Researcher: A lone histidine sits among the aromatic and polar side chains of this site on Nematocida RPABC1, a subunit shared by RNA polymerases I, II and III.

The target sequence is: MCDQEELRKLWLCQKTIYQMMKDRGYTVSETDAEMSIEEFKKAYPSLVTTGSKHALSMLFQHSSETKRQLFVFFPDSAYFKAKDIKLYISTLGKQNIYNGIIVCKDTLKAHSLKALDEARKDYDLELFYIRELLFNITKHKDVPRHTLLTEEEKQHLLKERKVGENKLRKILTSDVVNRYYGGKRGQVFRITRQSETAGISIDYRLVE

The starting 70-residue minibinder is: NKEFAEVIKFLIKRLKMLISRTKNPEFREELEKLEKAFEKVKDDDDDDDDEKYLNLKILLMKLLQKIIIE

Predicted complex (target, then binder):
Amino acid sequence: MCDQEELRKLWLCQKTIYQMMKDRGYTVSETDAEMSIEEFKKAYPSLVTTGSKHALSMLFQHSSETKRQLFVFFPDSAYFKAKDIKLYISTLGKQNIYNGIIVCKDTLKAHSLKALDEARKDYDLELFYIRELLFNITKHKDVPRHTLLTEEEKQHLLKERKVGENKLRKILTSDVVNRYYGGKRGQVFRITRQSETAGISIDYRLVE
Amino acid sequence: NKEFAEVIKFLIKRLKMLISRTKNPEFREELEKLEKAFEKVKDDDDDDDDEKYLNLKILLMKLLQKIIIE
């Protein structure tokens, strides 16, 4: 059974996930994204009655790539085991979904991380901890706007600047902003900053 | 468990009614794919309860998404 503090954390986590998926180009209902904590408690009574988090699971469909779907898992345990990864892979495979996000309370043990890495051979599986999703990091005043370029936009940029991608500045795949947008190695961000003195400044970073 | 089976039976019955009333052939085809998927979840006795729950939830969300679009 979840206490009031845990309910608030799960509610904040859900709000961040809706914002993140909208920013990734998935279809998100505004009523779901703006759910109050009281509406959240009414929508997920199992959190109070049994403590099961499976009801929080979410399916998203990309707005322009309609066959691109993503499922968000909420394991019941504080961390998940290799058997839970087998459950998630079996579920995704039966549904022809190849993108997943797993939201965990606590740090995974090495065995579970190894099983996750094996699953990543066939599935795009992302891992977030609840503590990382309590607020939307991209809303912080010090985080400039990041836009993932399409491959066509990337190639245009490289041609325009007459450089190879190795000349671009870098952003790691592990960077929290990259993780928010789900950027993959080889993609390029355009970073737009408002400057009080120079107006708008543009920077580009290659995900690596 | 038996409660999942009754819920699935109800949803399949309602989905079959929607399929028979739908005039758009592309939408009907998508609904028919979903109906077959619900039948498979209903008939699979080897899945554990958590897997059945997750599959049913995904199928229901897929159905709701297609209804909203149409």

Modeller: All structures and outcomes here are computed, not measured.

Researcher: On binder helix 3, L54 rests against target F71, F73 and Y88, and K62 hydrogen-bonds to target Q95. What is the net effect of L54M with K62Q?

Modeller: A predicted loss in binding, with no reliable pose. Flexible methionine may fit the aromatic patch less well, but either substitution could be responsible.

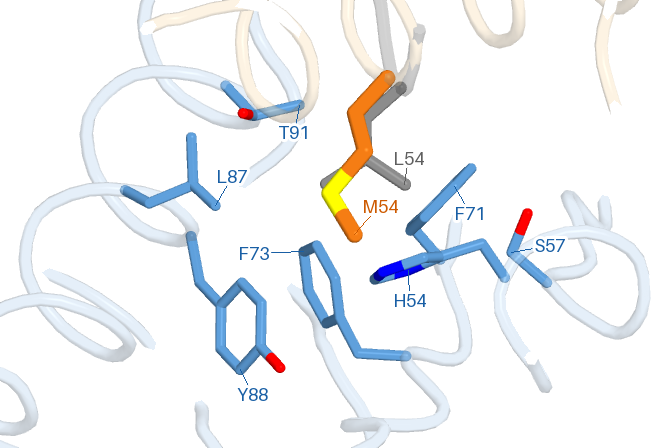
L54M near target F71, F73 and Y88, with the old side chain gray, the new orange and target residues blue. These views use one predicted model apiece and draw its polar contacts as dashes; the text follows the consensus of the predictions, so the two can differ.

Researcher: Binder E51 contacts target L87, S90 and K94, while I58 lies against target F71, Q95 and I97. What is expected of E51D with I58W?

Modeller: Probably diminished binding, and the placement is uncertain. Aspartate shortens the reach to K94, and tryptophan may crowd its neighbours.

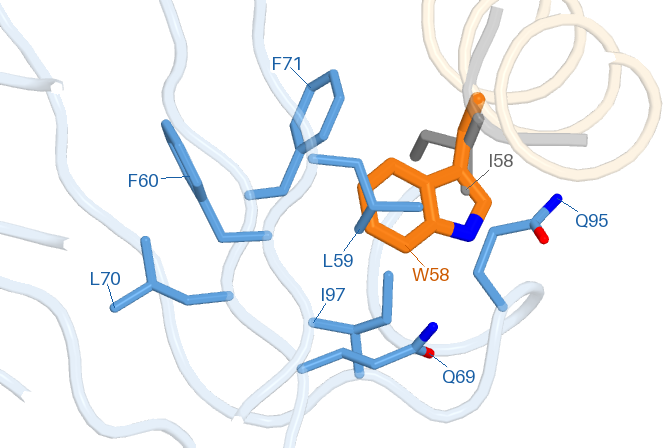
I58W, overlaid on the earlier pose, near target F71, Q95 and I97.

Researcher: Binder K57 touches target S57 and hydrogen-bonds to the backbone of target A55. Does K57Q hold on more tightly?

Modeller: Seemingly yes, by prediction, and it becomes the current lead. Glutamine bonds to the backbone of target H54 instead, perhaps suiting this spot as a shorter, neutral donor. Binder helix 1 gains contacts with target T50 and H54, while loop residues D44 and D47 lose their salt bridges to target K94.

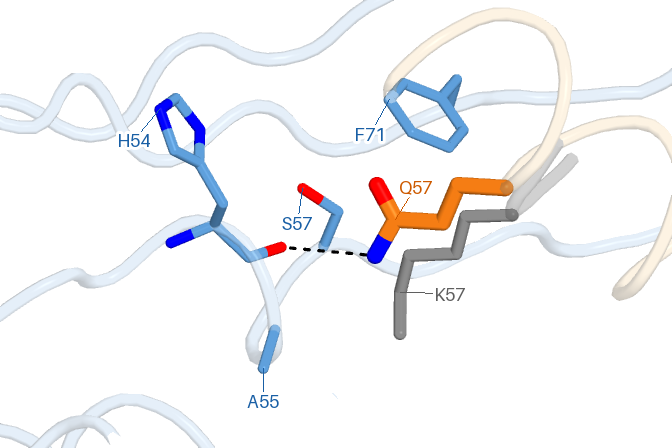
K57Q beside target H54, A55 and S57.

Researcher: Binder Y53 leans on target H54, and N55 grazes target T91, K94 and Q95. Where does Y53N with N55Y stand?

Modeller: Far behind the current lead in predicted binding, without a dependable pose. Removing a ring beside the histidine could hurt, as could adding one at the edge.

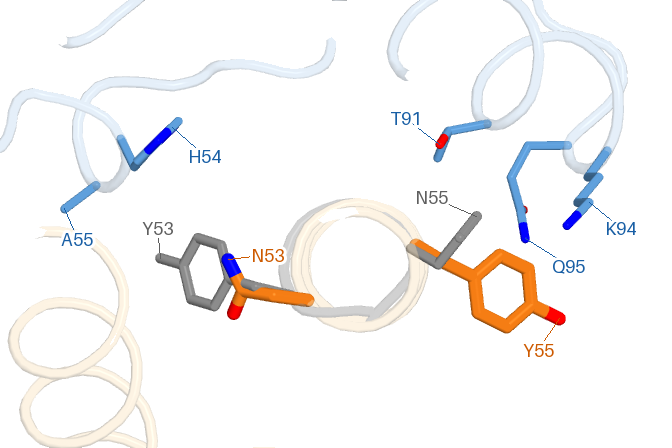
Y53N and N55Y near target H54, T91, K94 and Q95.

Researcher: Binder L59 sits against target Q95, to which K62 hydrogen-bonds. Does L59I with K62P make a weaker binder?

Modeller: Yes, much weaker in prediction, with no settled placement. Proline probably disrupts helix 3, although the isoleucine's share is unknown.

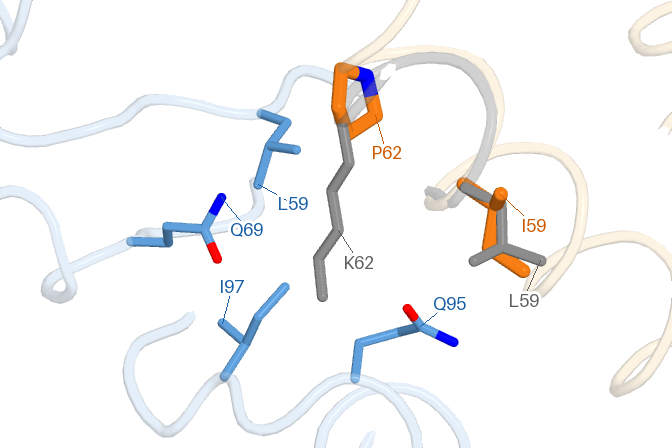
L59I and K62P near target Q69, Q95 and I97.

Researcher: Binder Q57 has that bond to the target H54 backbone. What is the net effect of Q57V?

Modeller: A computed loss in binding. Valine only brushes target F71, and binder R14 loses a bond to the target K42 backbone. A short, nonpolar side chain probably cannot replace glutamine's polar reach.

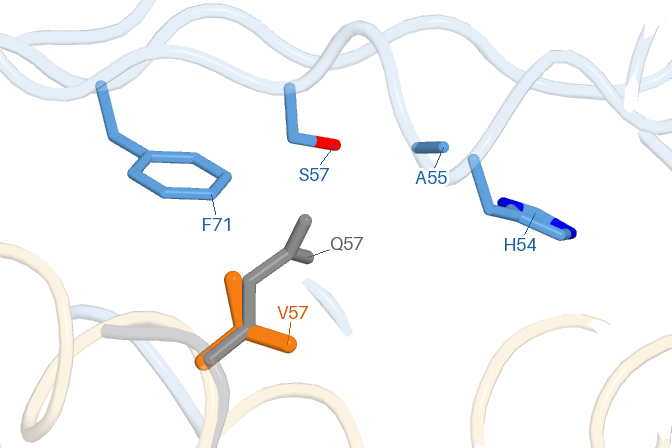
Q57V near target H54, S57 and F71.

Researcher: On binder helix 1, E3 touches target T50 and V7 touches target S46. What is expected of E3V with V7I?

Modeller: Probably improved binding, so both enter the current lead. V3 still meets T50, and I7 lightly touches target S46, S52, H54 and A55. Binder D50 now contacts target L87, though near the like-charged target D84. Added nonpolar surface may help, but neither substitution earns separate credit.

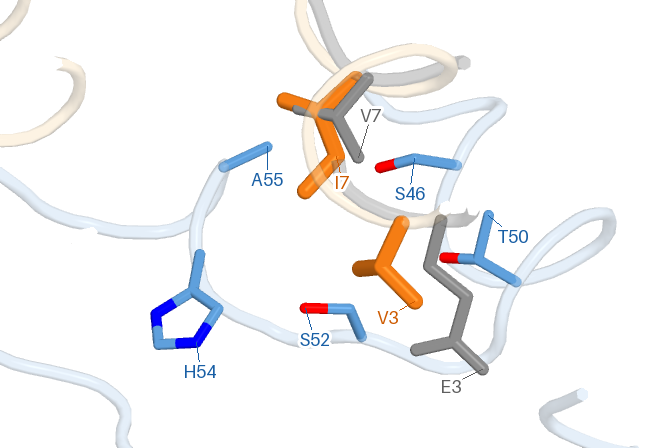
E3V and V7I near target S46, T50, S52, H54 and A55.

Researcher: Binder E6 also rests on target T50. Does E6R grip more tightly?

Modeller: Seemingly not; its modelled grip loosens. Arginine still touches T50, while binder D50 leaves target L87 and D84. The charge reversal may matter, but these contacts offer no clear explanation.

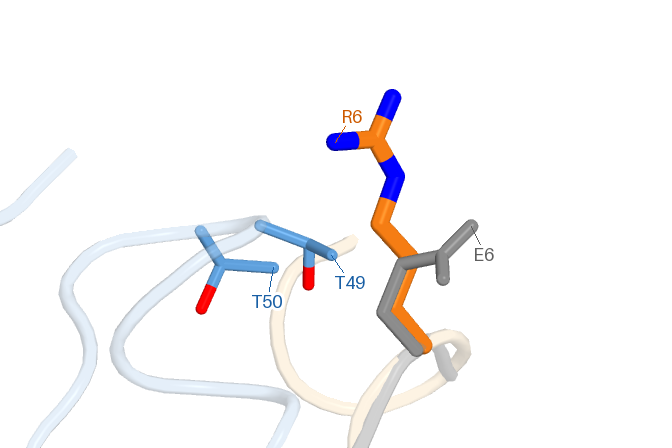
E6R beside target T49 and T50.

Researcher: Further along helix 1, binder R14 just reaches target A43. Where does R14M stand?

Modeller: Behind the current lead, in prediction. Methionine makes no lasting contact, and binder F10 loses target T49. Arginine's long, polar side chain may help position this helix.

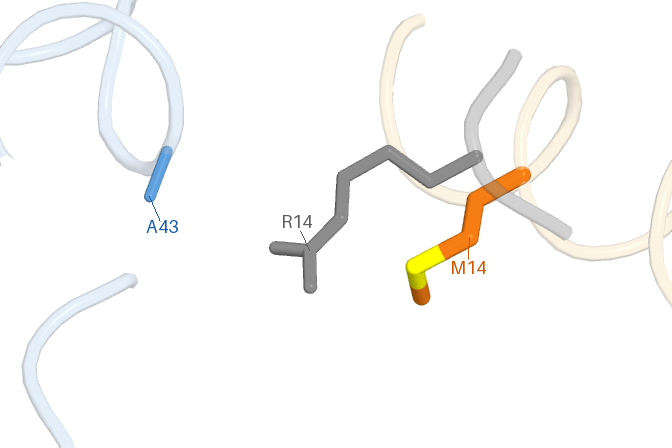
R14M near target A43.

Researcher: Binder K62 bonds to both the side chain and backbone of target Q95. Does K62Q alone weaken binding?

Modeller: Not weaker, just equivalent in prediction, so lysine stays. Glutamine touches target L59 and bonds to target Q69, apparently trading one polar partner for another. That points toward L54M in the earlier paired loss, though the surrounding design has since changed.

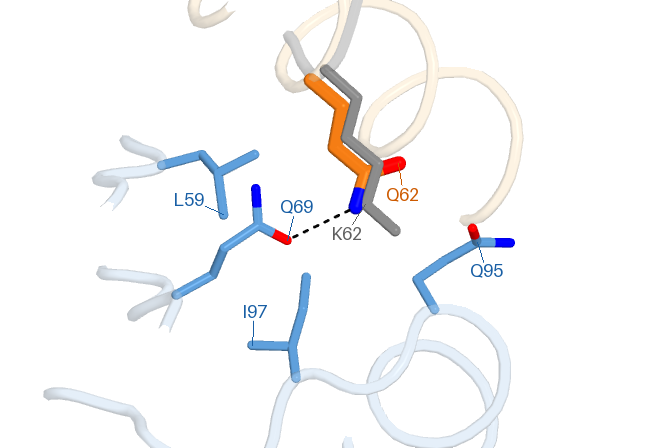
K62Q near target L59, Q69 and Q95.

Researcher: Binder F4 lies against target H54, while E51 touches target L87 and forms a salt bridge with target K94. What is the net effect of F4Y with E51D?

Modeller: A large predicted loss in binding. Tyrosine keeps H54 and adds a hydrogen bond to it, while aspartate keeps L87 but loses the salt bridge. Both variants containing E51D fall behind, suggesting that glutamate's length matters, although neither isolates it.

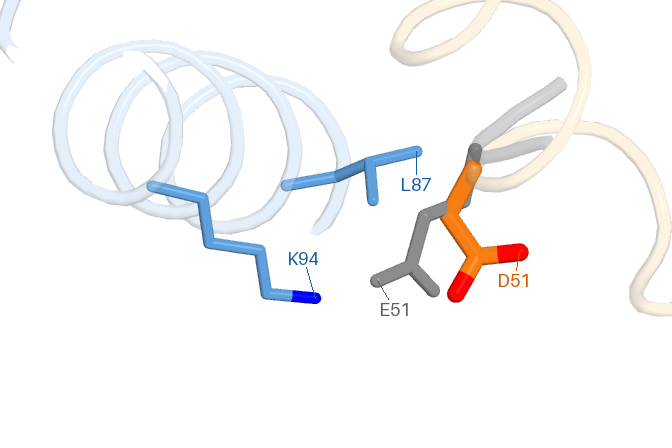
E51D beside target L87 and K94.

Researcher: Binder D45, in a loop, has no stable target contact, whereas M61 on helix 3 lies against target S57, M58, L59 and F71. What is expected of D45P with M61G?

Modeller: Probably improved binding, and both join the current lead. P45 stays off the target and G61 scarcely touches target L59. Binder E6 gains a hydrogen bond to target T49 and I7 settles on target A55, while Q57 loses its H54 bond. Proline might stiffen the loop, or the smaller residue might let the helices reseat, but the contacts leave the cause unclear.

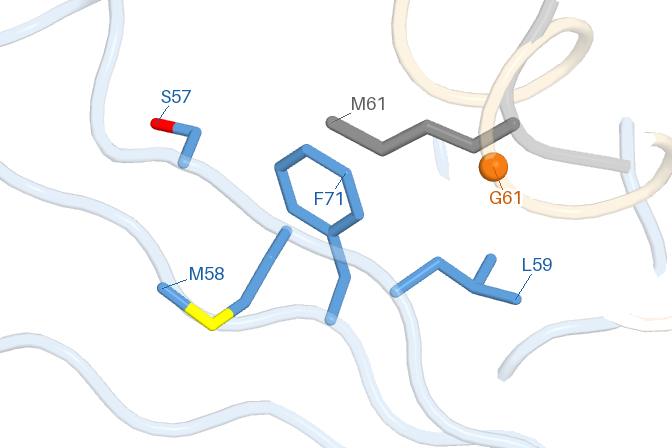
M61G near target S57, M58, L59 and F71.

Researcher: Binder Y53 touches target H54, and I58 contacts target F71, T91 and Q95. Does Y53L with I58S hold on more tightly?

Modeller: Seemingly not; the predicted grip loosens greatly, and no trustworthy pose emerges. Serine would strip nonpolar bulk from beside F71, and leucine removes the ring beside H54. Either could be costly.

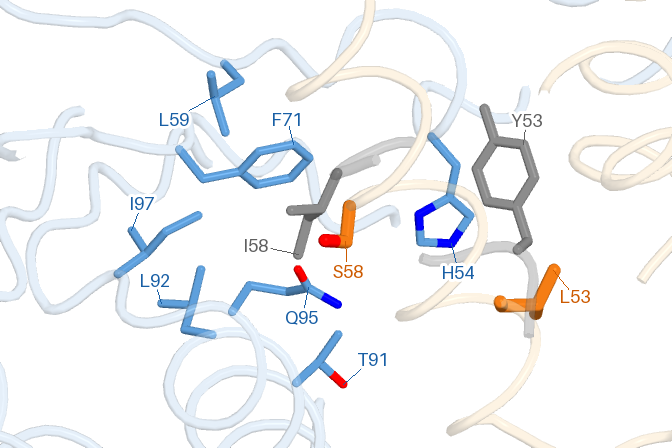
I58S and Y53L, overlaid on the earlier pose, near target H54, F71, T91 and Q95.

Researcher: Near the end of helix 3, binder I68 skims target T27 and S29. Where does I68L stand?

Modeller: Ahead in predicted binding, making it the current lead. Leucine nestles against both residues, while binder R14 bonds to the backbone of target A43 and Q57 regains its H54 bond. Leucine branches farther from the backbone and favors helices, which may improve the fit.

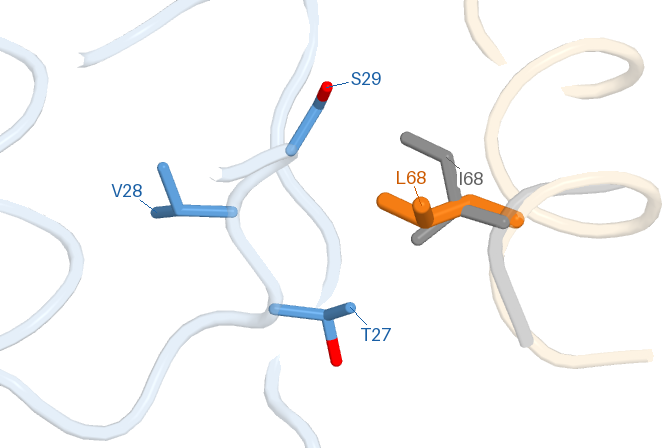
I68L beside target T27, V28 and S29.

Researcher: Binder F10 covers target P45, S46 and T49, and Y53 touches target H54. Does F10D with Y53F make a weaker binder?

Modeller: Not weaker, just equivalent by computation, so neither is kept. Aspartate loses T49 but keeps P45 and hydrogen-bonds to the side chain and backbone of S46, while F53 only grazes H54. The new bonds may offset the lost packing.

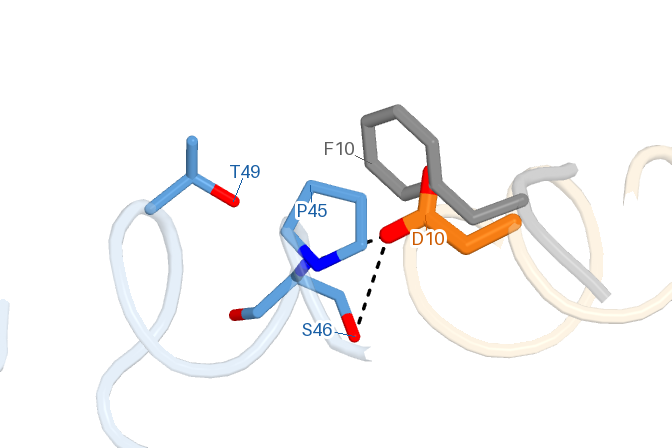
F10D near target P45, S46 and T49.

Researcher: Which design is best overall?

Modeller: The one carrying E3V, V7I, D45P, K57Q, M61G and I68L. Its predicted binding is far better than the start's, with a confidently modelled interface.

Its sequence is: NKVFAEIIKFLIKRLKMLISRTKNPEFREELEKLEKAFEKVKDDPDDDDDEKYLNLQILLGKLLQKILIE

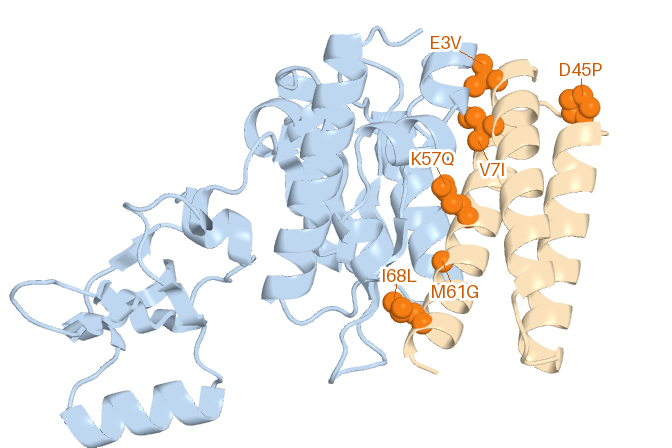
The final complex, with the target pale blue, the binder pale orange and side chains that differ from the start as orange spheres.

Researcher: What does this target want from a binder?

Modeller: The predictions favor medium-sized nonpolar side chains on helix 3: L54 and I58 against the target's aromatic patch around F71, and L68 against target T27 and S29. Around them, they favor glutamine at binder position 57 for the target's backbone, a long acid at 51 for target K94, and lysine or glutamine at 62. Binder F4 and Y53 flank target H54 with rings, while E6, I7 and R14 hold helix 1 along the target's A43 to A55 stretch. Binder position 10 appears to accept either packing or hydrogen bonding, and 61 needs no large side chain.

They disfavor E6R, R14M and Q57V individually. On the less certain evidence of paired substitutions, they also argue against proline at 62, a shorter acid at 51, methionine at 54, losing the ring at 53, and very bulky or small polar residues at 58.